Interviewer: The starting design is an antibody Fv against a BolA family transcriptional regulator from Alphaproteobacteria.

The target sequence is: MNRKAKITNILNENLDLYRCYVSDVSESHKGHSGYVKGEETHFEVFIISNDFENKNRLERHKMVNNFLKNEFLGSLHSITYKLMTVSESKKN

The starting antibody, numbered sequentially along each chain, is: VH: EVKLEESGGGLVQPGGSMKLSCATSGFTFSNFLMDWVRQSPEKGLEWVAEILTKSLGYATYYAESVKGRFTISRDDSKRRVYLQMNTLRAEDTGIYYCTGESVTSPSIIYWGQGTLVTVSA VL: DVVMTQTPLSLPVSLGNQASISCRSSQSLLDSFDKNLFHWYLQKPGQSPKLLIYKVSDRFSGVPDRFSGSGSGTDFTLKISRVEAEDLGVYFCSQEAHGPLTFGSGTKLEIK

Structure prediction before any mutation:
């Protein structure tokens, strides 16, 4: 199972997802810190879940990072997050 | 094999009512967001309604053009989606597709074959 | 609602030639919660639409590499390098970066 799929499964197991989009952006970081050729080292993660209700941005990042902390023990270098509630995504 | 099969379309007069049904198989229905999308020659493809998963409280959303007139529902035990359409108008005429989107896959990945709804006097 | 404008509406093409379809949004997707929520669908004759390209440039499972998507902001393009008979049909762009989900009017790809 590649890292994209593993991250997606971990998030799906720990959050009540409306949307979860995990993108491997490692090749756009070729030549930067943490890049490893042939490995999935850099990700963008977009999550919409009401599990983020009543949490500020820092709290949301810490919550999601905690689910993924074991992935950072390997070659996973960085994740850029966008974390929203369902109502935030509907802009009403 | 994934199947989404709509039924219940037909001819109806303006102001009438109709209920569409969508029978699904071949995927874990309870994990999918379910939508209705319609297609007409004049307006093309239009999103109509969405119903979320059980874990999201089966929340529903509607296009402004149908809000208050249409009701989407789902029955996870039967793997079915429904669209109750009331106070039908000529502009509601079109082919209605039942569609599925998983929470981890962007965009609509499953489309039914469609059922024709004609609203005409 | 965001209006998606496709050009051309009809695209006659000889088999084996390249085809290019444009889609323009009435609002920049860069101003949204996810600028990449732009997708392409293909509706073959007598069928329902099917996902072709998602997130601007990612091919859906089973889509041949002769299909490529590109673009940003307001301007998006689908290219088909050597058109085959199975590619004929109506192509729709869509966006969900600004709610609600909206679709382009379609481009009919047909034999010249």
């Amino acid at each position: 199972m590649n890292r994209k799929a593993k991250i997606t499964n971990i998030l799906n197991e720990n959050l009540d997802l409306y949307r979860c989009y995990v993108s491997d952006v490692s090749e756009s970081h070729k030549g930067h810190s943490g890049y490893v050729k042939g490995e999935e080292t850099h990700f963008e993660v977009f999550i919409i879940s009401n599990d983020f209700e009543n949490k500020n941005r820092l709290e949301r990042h810490k919550m999601v990072n905690n689910f993924l902390k074991n992935e950072f023990l390997g070659s996973l270098h960085s994740i850029t997050y966008k974390l929203m509630t369902v109502s935030e995504s509907k802009k009403n | 094999e994934v199947k989404l099969e709509e039924s219940g379309g037909g001819l109806v007069q303006p102001g009438g009512s109709m209920k569409l049904s969508c029978a699904t198989s071949g995927f874990t229905f309870s994990n999918f967001l379910m939508d209705w999308v319609r297609q007409s020659p004049e307006k093309g493809l239009e999103w109509v309604a969405e119903i979320l998963t059980k874990s999201l409280g089966y929340a529903t959303y509607y296009a402004e053009s149908v809000k208050g007139r249409f009701t989407i529902s789902r029955d996870d035990s039967k793997r079915r989606v429904y669209l109750q359409m009331n106070t039908l108008r000529a502009e509601d005429t079109g082919i209605y597709y039942c569609t599925g989107e998983s929470v981890t896959s962007p965009s609509i990945i499953y489309w039914g074959q469609g059922t024709l709804v004609t609203v005409s006097a | 609602d965001v209006v998606m404008t496709q050009t051309p509406l009809s695209l006659p093409v000889s088999l084996g030639n390249q085809a290019s379809i444009s889609c323009r949004s009435s609002q920049s997707l860069l101003d949204s919660f996810d600028k990449n929520l732009f997708h392409w669908y293909l509706q073959k004759p007598g069928q329902s639409p099917k996902l072709l390209i998602y997130k601007v440039s990612d091919r859906f499972s089973g889509v041949p590499d002769r299909f490529s998507g590109s673009g940003s902001g307001t301007d998006f393009t689908l290219k088909i390098s050597r058109v085959e008979a199975e590619d004929l049909g109506v192509y729709f762009c869509s966006q969900e970066a600004h709610g609600p989900l909206t679709f382009g009017s379609g481009t009919k790809l047909e034999i010249k």

How does it sit?

Designer: The structures and binding changes here are all computed, not measured. Heavy-chain Leu33, Leu52 and Leu56 surround target Tyr18, while heavy-chain Val103 makes a backbone hydrogen bond with target Cys20. Heavy-chain Glu50 and Glu101 and light-chain Glu96 form salt bridges with target Arg19. The light chain's first loop reaches target Tyr21, Phe46 and Lys82.

Interviewer: What happens with heavy-chain valine 103 to aspartate and proline 106 to isoleucine?

Designer: Predicted binding is reduced, and no reliable pose emerges. The valine lies against target Leu17 and Tyr18, and the proline against target Tyr21. Burying a charge may be costly, but either swap could be responsible.

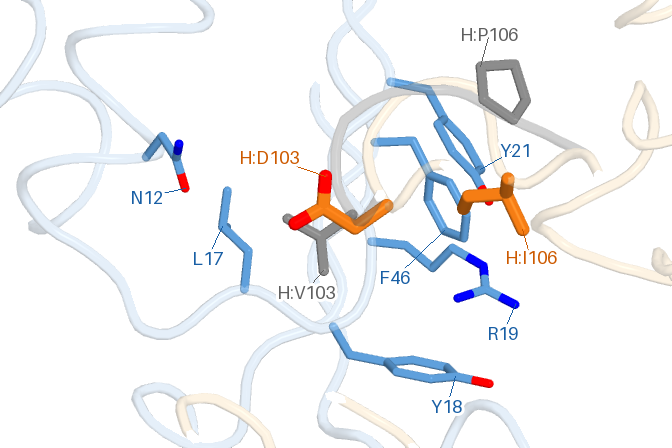
Heavy-chain valine 103 to aspartate and proline 106 to isoleucine, overlaid on the parent pose near target Tyr18 and Tyr21, with old side chains gray, new ones orange and target residues blue. Here and below, any dashes link polar atoms that lie close in one sampled model; only those that persist from model to model count as bonds in the text.

Interviewer: And heavy-chain phenylalanine 32 to leucine, with light-chain aspartate 34 to leucine?

Designer: This is expected to be a stronger binder and becomes the parent sequence. Heavy-chain position 32 makes no stable contact either way. Light-chain Leu34 keeps the aspartate's contact with target Phe46 and adds Tyr21. A hydrophobic side chain plausibly suits those rings, though the swaps aren't separated.

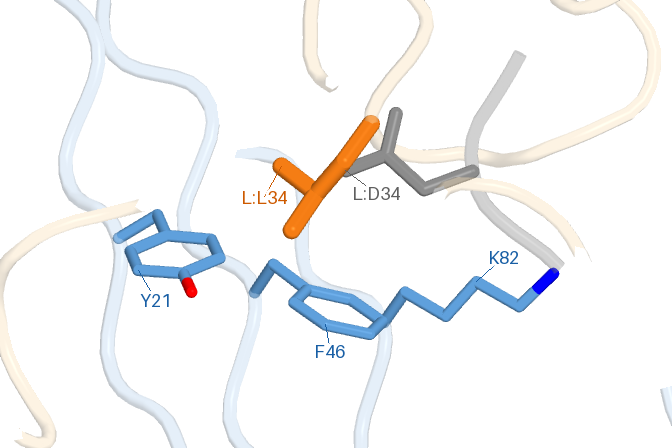
Light-chain aspartate 34 to leucine, with target Tyr21 and Phe46.

Interviewer: What about heavy-chain threonine 104 to serine?

Designer: Predicted affinity is lower. Threonine rests against Thr8 on a target helix, and serine loses that contact, probably for lack of the methyl group.

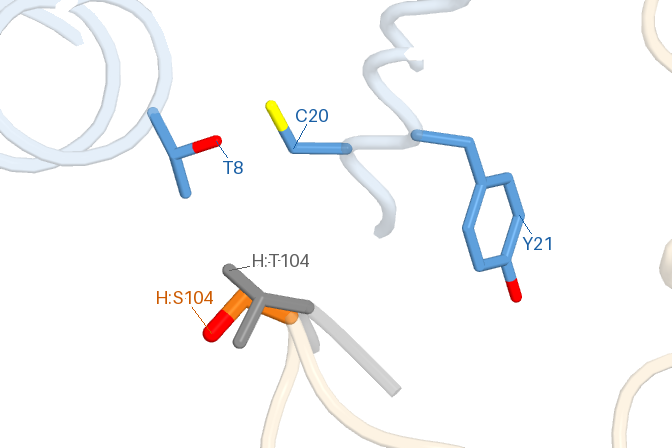
Heavy-chain threonine 104 to serine, with target Thr8.

Interviewer: Heavy-chain valine 103 to proline?

Designer: The swap is predicted to be beneficial and joins the parent sequence. Proline keeps valine's contacts with target Leu17, Tyr18 and Cys20, and heavy-chain Thr104 now reaches target Asn12. The ring may hold the loop in a suitable shape.

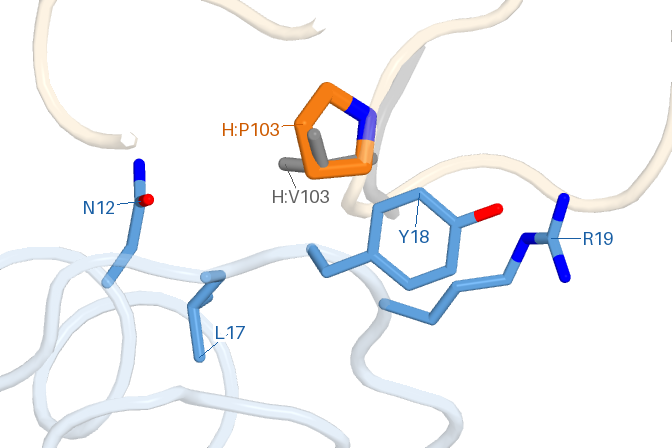
Heavy-chain valine 103 to proline, with target Leu17 and Tyr18.

Interviewer: Suppose heavy-chain proline 103 to valine comes with heavy-chain leucine 33 to proline?

Designer: That variant is expected to be a weaker binder. Both positions still touch target Tyr18, but heavy-chain Thr104 loses target Asn12, and light-chain Glu96 loses its salt bridge. Changed loop shapes could explain it.

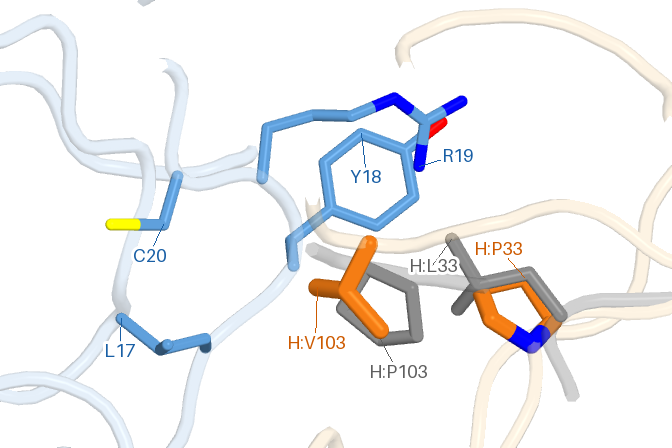
Heavy-chain proline 103 to valine and leucine 33 to proline, with target Leu17 and Tyr18.

Interviewer: How about heavy-chain leucine 56 to tyrosine and light-chain leucine 37 to arginine?

Designer: Predicted binding is sharply reduced, with no trustworthy pose. The heavy-chain leucine meets target Asp16 and Tyr18, and the light-chain one target Tyr21 and Phe46. Added bulk or charge may disrupt these patches.

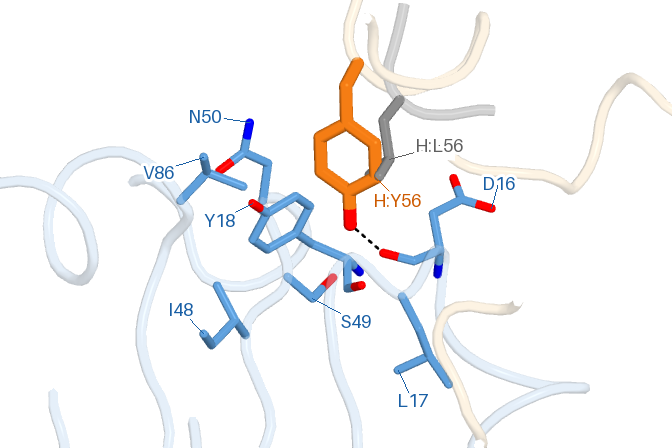
Heavy-chain leucine 56 to tyrosine, with target Asp16 and Tyr18.

Interviewer: Light-chain lysine 55 to tyrosine?

Designer: It is predicted to be neutral, so the parent sequence stays. Lysine sits near the like charge of target Lys4, whereas tyrosine leans on target Tyr21. That sounds favorable, yet brings no clear gain.

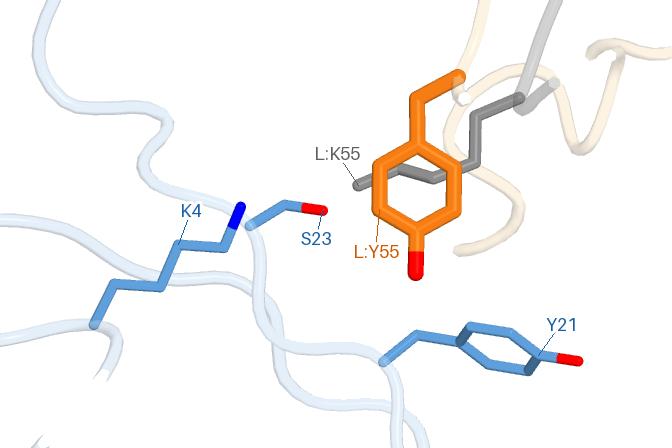
Light-chain lysine 55 to tyrosine, with target Lys4 and Tyr21.

Interviewer: And heavy-chain leucine 56 to tyrosine with light-chain glycine 99 to alanine?

Designer: Predicted affinity is much lower. The tyrosine adds hydrogen bonds to the target backbone at Asp16 and Tyr18, while the alanine, like glycine, only grazes the target's end. These contacts don't explain the drop. Tyrosine is suspect because both variants carrying it fare poorly, but it isn't isolated.

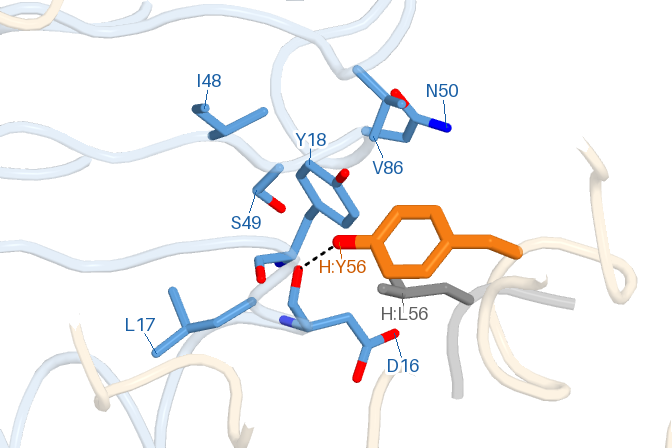
Heavy-chain leucine 56 to tyrosine, with target Asp16, Tyr18 and Asn50.

Interviewer: What of heavy-chain proline 106 to valine and light-chain glycine 99 to leucine?

Designer: Together they are predicted to be deleterious. Proline's faint contact with target Tyr21 gives way to valine against target Arg19, and leucine reaches target Lys90. The pose shifts, perhaps to accommodate the new side chains.

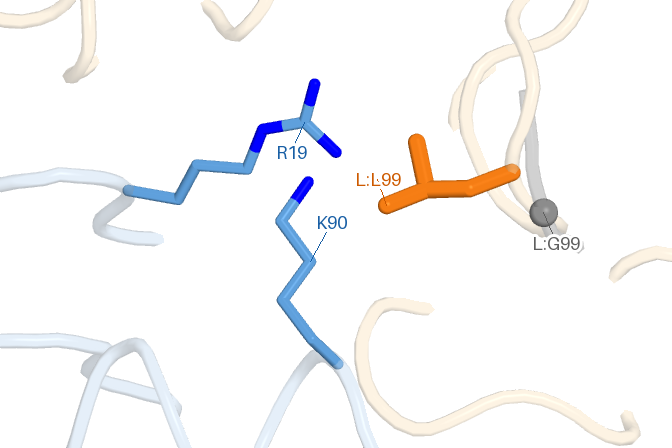
Light-chain glycine 99 to leucine, with the parent overlaid on the new pose beside target Arg19 and Lys90.

Interviewer: Heavy-chain proline 106 to glycine and serine 107 to proline?

Designer: Predicted binding is reduced. Both new residues merely brush target Tyr21, so contacts explain little. Moving the proline may alter the loop's preferred shape.

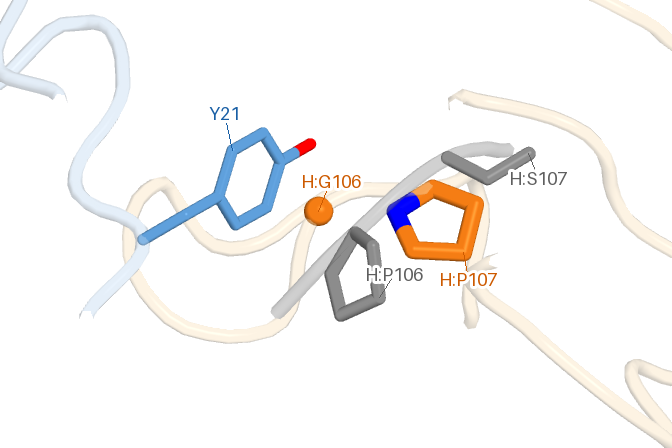
Heavy-chain proline 106 to glycine and serine 107 to proline, with target Tyr21.

Interviewer: And light-chain glycine 99 to serine alone?

Designer: Predicted affinity is higher, and serine enters the parent sequence. Where glycine skims target Asn92, serine settles against target Lys90. Light-chain Leu34 regains target Tyr21 and Phe46, although light-chain Glu96 loses its salt bridge. A small polar side chain seems to fit here.

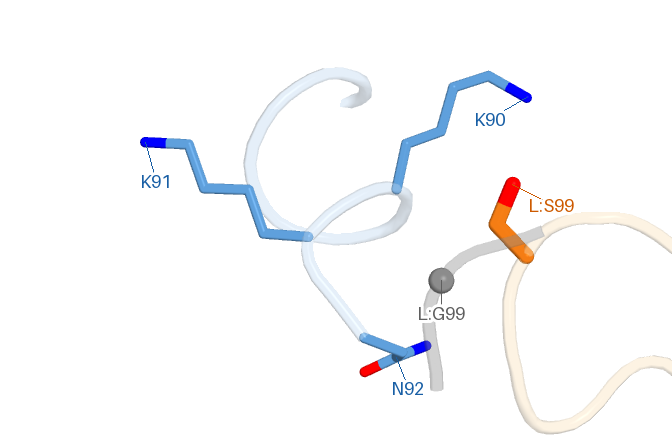
Light-chain glycine 99 to serine, with target Lys90 and Asn92.

Interviewer: What about light-chain leucine 37 to phenylalanine and serine 99 to aspartate?

Designer: The variant is expected to be a weaker binder. Phenylalanine keeps the contact with target Tyr21. Aspartate forms a salt bridge with target Lys90, but heavy-chain Glu50 loses its own, so the acids may compete for one partner.

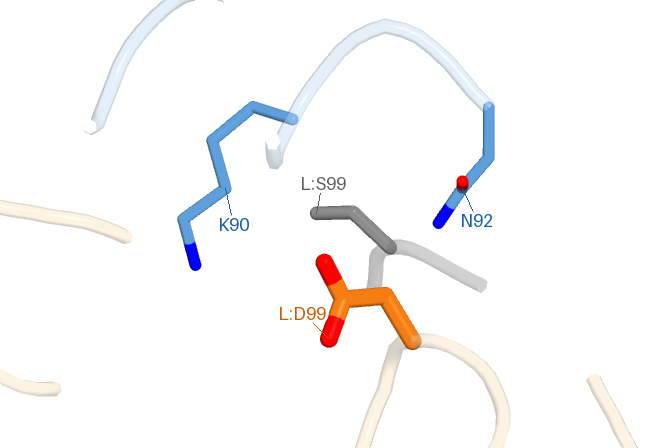
Light-chain serine 99 to aspartate, with target Lys90.

Interviewer: Heavy-chain proline 103 to glutamine, with light-chain phenylalanine 33 to lysine?

Designer: They are predicted to be strongly deleterious, leaving no dependable pose. Besides losing the proline, the variant gives up a ring lying across the target's strands at Glu44, Val45 and Thr80 through Lys82. Lysine would probably cover that surface poorly.

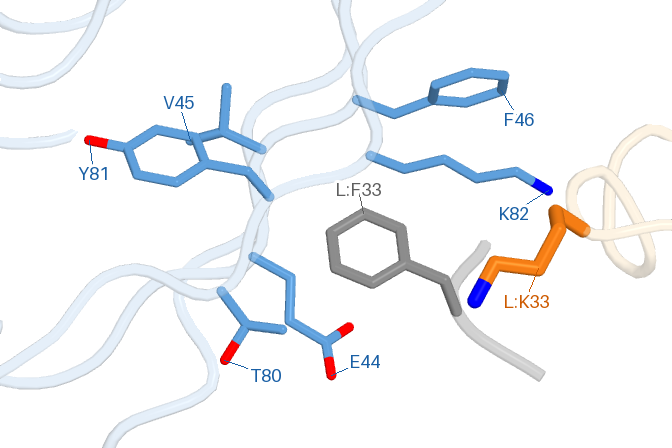
Light-chain phenylalanine 33 to lysine, overlaid on the parent pose near target Glu44, Tyr81 and Lys82.

Interviewer: And heavy-chain threonine 104 to isoleucine plus serine 107 to glycine?

Designer: Predicted binding is essentially unchanged, so neither is kept. Isoleucine holds target Thr8 but not Asn12, and glycine loses only a glancing contact with target Tyr21. A branched side chain may suffice at heavy-chain position 104.

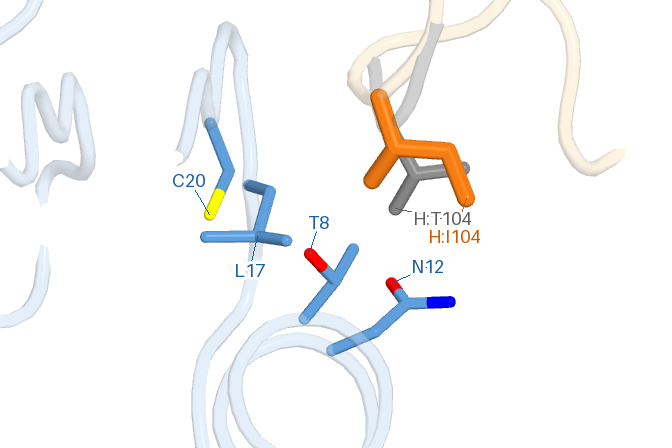
Heavy-chain threonine 104 to isoleucine, with target Thr8 and Asn12.

Interviewer: Heavy-chain proline 103 to valine by itself?

Designer: Predicted affinity is lower. The position's own contacts persist, but heavy-chain Thr104 again loses target Asn12, supporting the idea that proline shapes the loop.

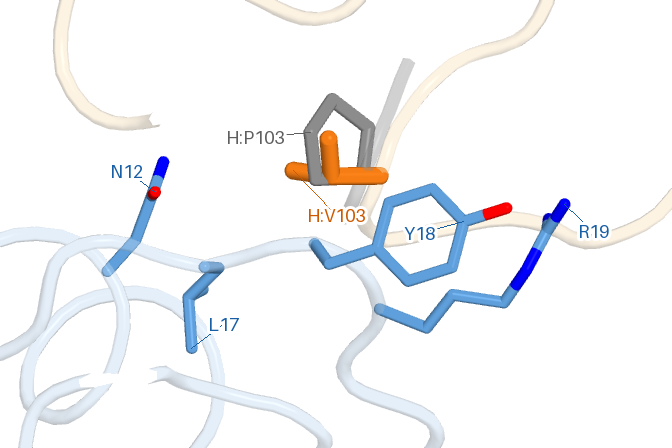
Heavy-chain proline 103 to valine, with target Asn12, Leu17 and Tyr18.

Interviewer: How about heavy-chain leucine 33 to isoleucine and glutamate 50 to leucine?

Designer: This is expected to be a much weaker binder. Isoleucine still meets target Tyr18, but leucine cannot replace glutamate's hydrogen bond to that tyrosine or its salt bridge with target Lys90. Those losses are the likelier cause.

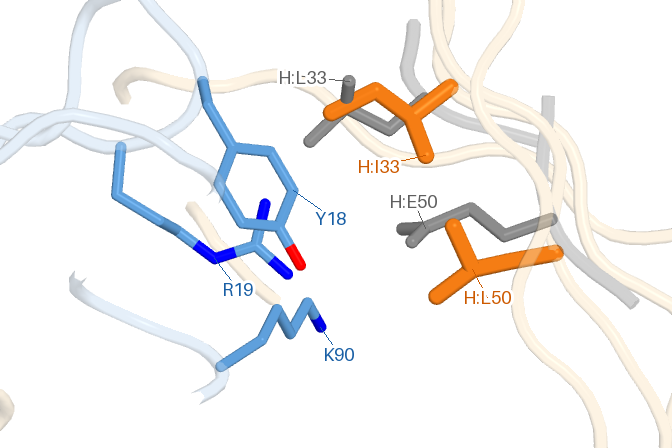
Heavy-chain glutamate 50 to leucine and leucine 33 to isoleucine, with target Tyr18 and Lys90.

Interviewer: And heavy-chain serine 107 to glutamate with light-chain glutamate 96 to arginine?

Designer: Predicted binding is improved, and both join the parent sequence. The old residues scarcely touch target Tyr21. The new glutamate has no lasting contact, and the arginine sits near the like charge of target Arg19, so their own contacts don't explain it. The gain may be indirect: light-chain Ser32 now hydrogen-bonds to target Glu44, and light-chain Asn36 meets target Tyr21.

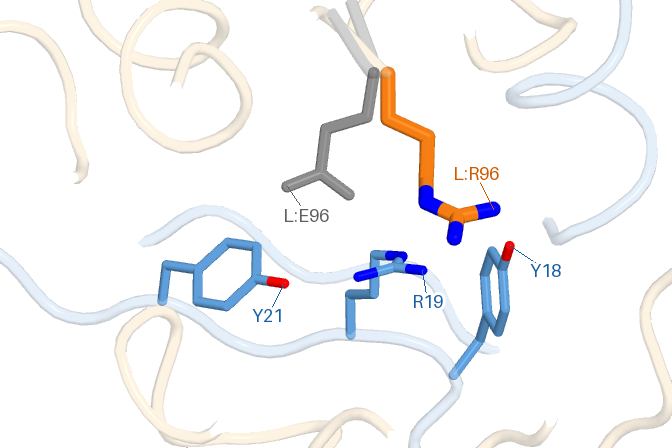
Light-chain glutamate 96 to arginine, with target Arg19 and Tyr21.

Interviewer: What about heavy-chain proline 103 to isoleucine and light-chain arginine 96 to tyrosine?

Designer: Predicted binding is greatly reduced. Isoleucine adds packing against target Leu17 and Tyr18, and tyrosine replaces the charge repulsion with a hydrogen bond to target Arg19. However, light-chain Asp31 loses its salt bridge with target Lys82, and light-chain Ser32 its hydrogen bond, which may outweigh those gains.

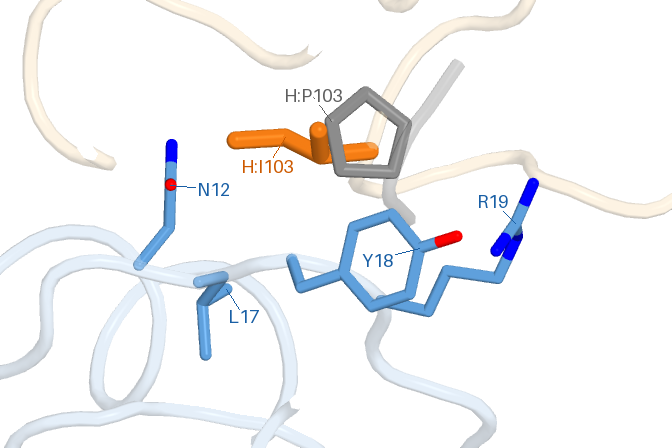
Heavy-chain proline 103 to isoleucine, with target Leu17 and Tyr18.

Interviewer: Which design is best overall?

Designer: The one carrying heavy-chain Leu32, Pro103 and Glu107 with light-chain Leu34, Arg96 and Ser99. Its modelled interface is confident, and it is expected to be a far stronger binder than the start.

Its sequence is: VH: EVKLEESGGGLVQPGGSMKLSCATSGFTFSNLLMDWVRQSPEKGLEWVAEILTKSLGYATYYAESVKGRFTISRDDSKRRVYLQMNTLRAEDTGIYYCTGESPTSPEIIYWGQGTLVTVSA VL: DVVMTQTPLSLPVSLGNQASISCRSSQSLLDSFLKNLFHWYLQKPGQSPKLLIYKVSDRFSGVPDRFSGSGSGTDFTLKISRVEAEDLGVYFCSQRAHSPLTFGSGTKLEIK

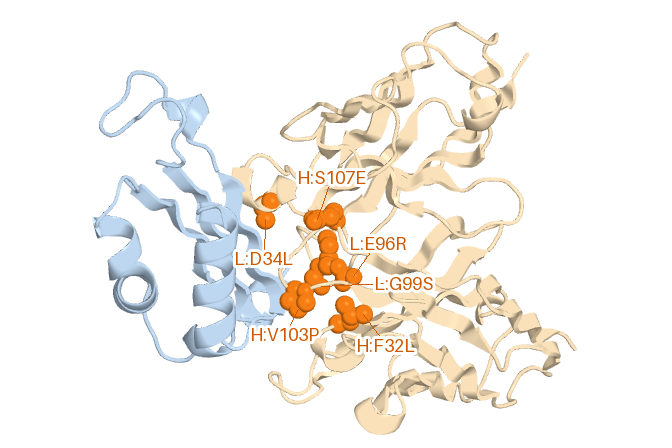
The whole final complex, with the target pale blue, the antibody pale orange and side chains that differ from the start as orange spheres.

Interviewer: So what does this target want?

Designer: The predictions favor heavy-chain leucines around target Tyr18, with heavy-chain Glu50 and Glu101 answering target Arg19 and, for Glu50, Lys90. They favor proline at heavy-chain 103, against the target's Cys20 backbone, and a branched residue at heavy-chain 104, against target Thr8. In the light chain, they favor aromatic Phe33 across the strands, hydrophobic Leu34 and Leu37 near target Phe46, and small, polar Ser99 beside target Lys90.

They disfavor valine at heavy-chain 103 and serine at 104. Paired swaps also suggest avoiding tyrosine at heavy-chain 56, replacing heavy-chain Glu50 or Pro106, and putting charges into the hydrophobic patches. Extra contacts alone don't ensure higher predicted affinity.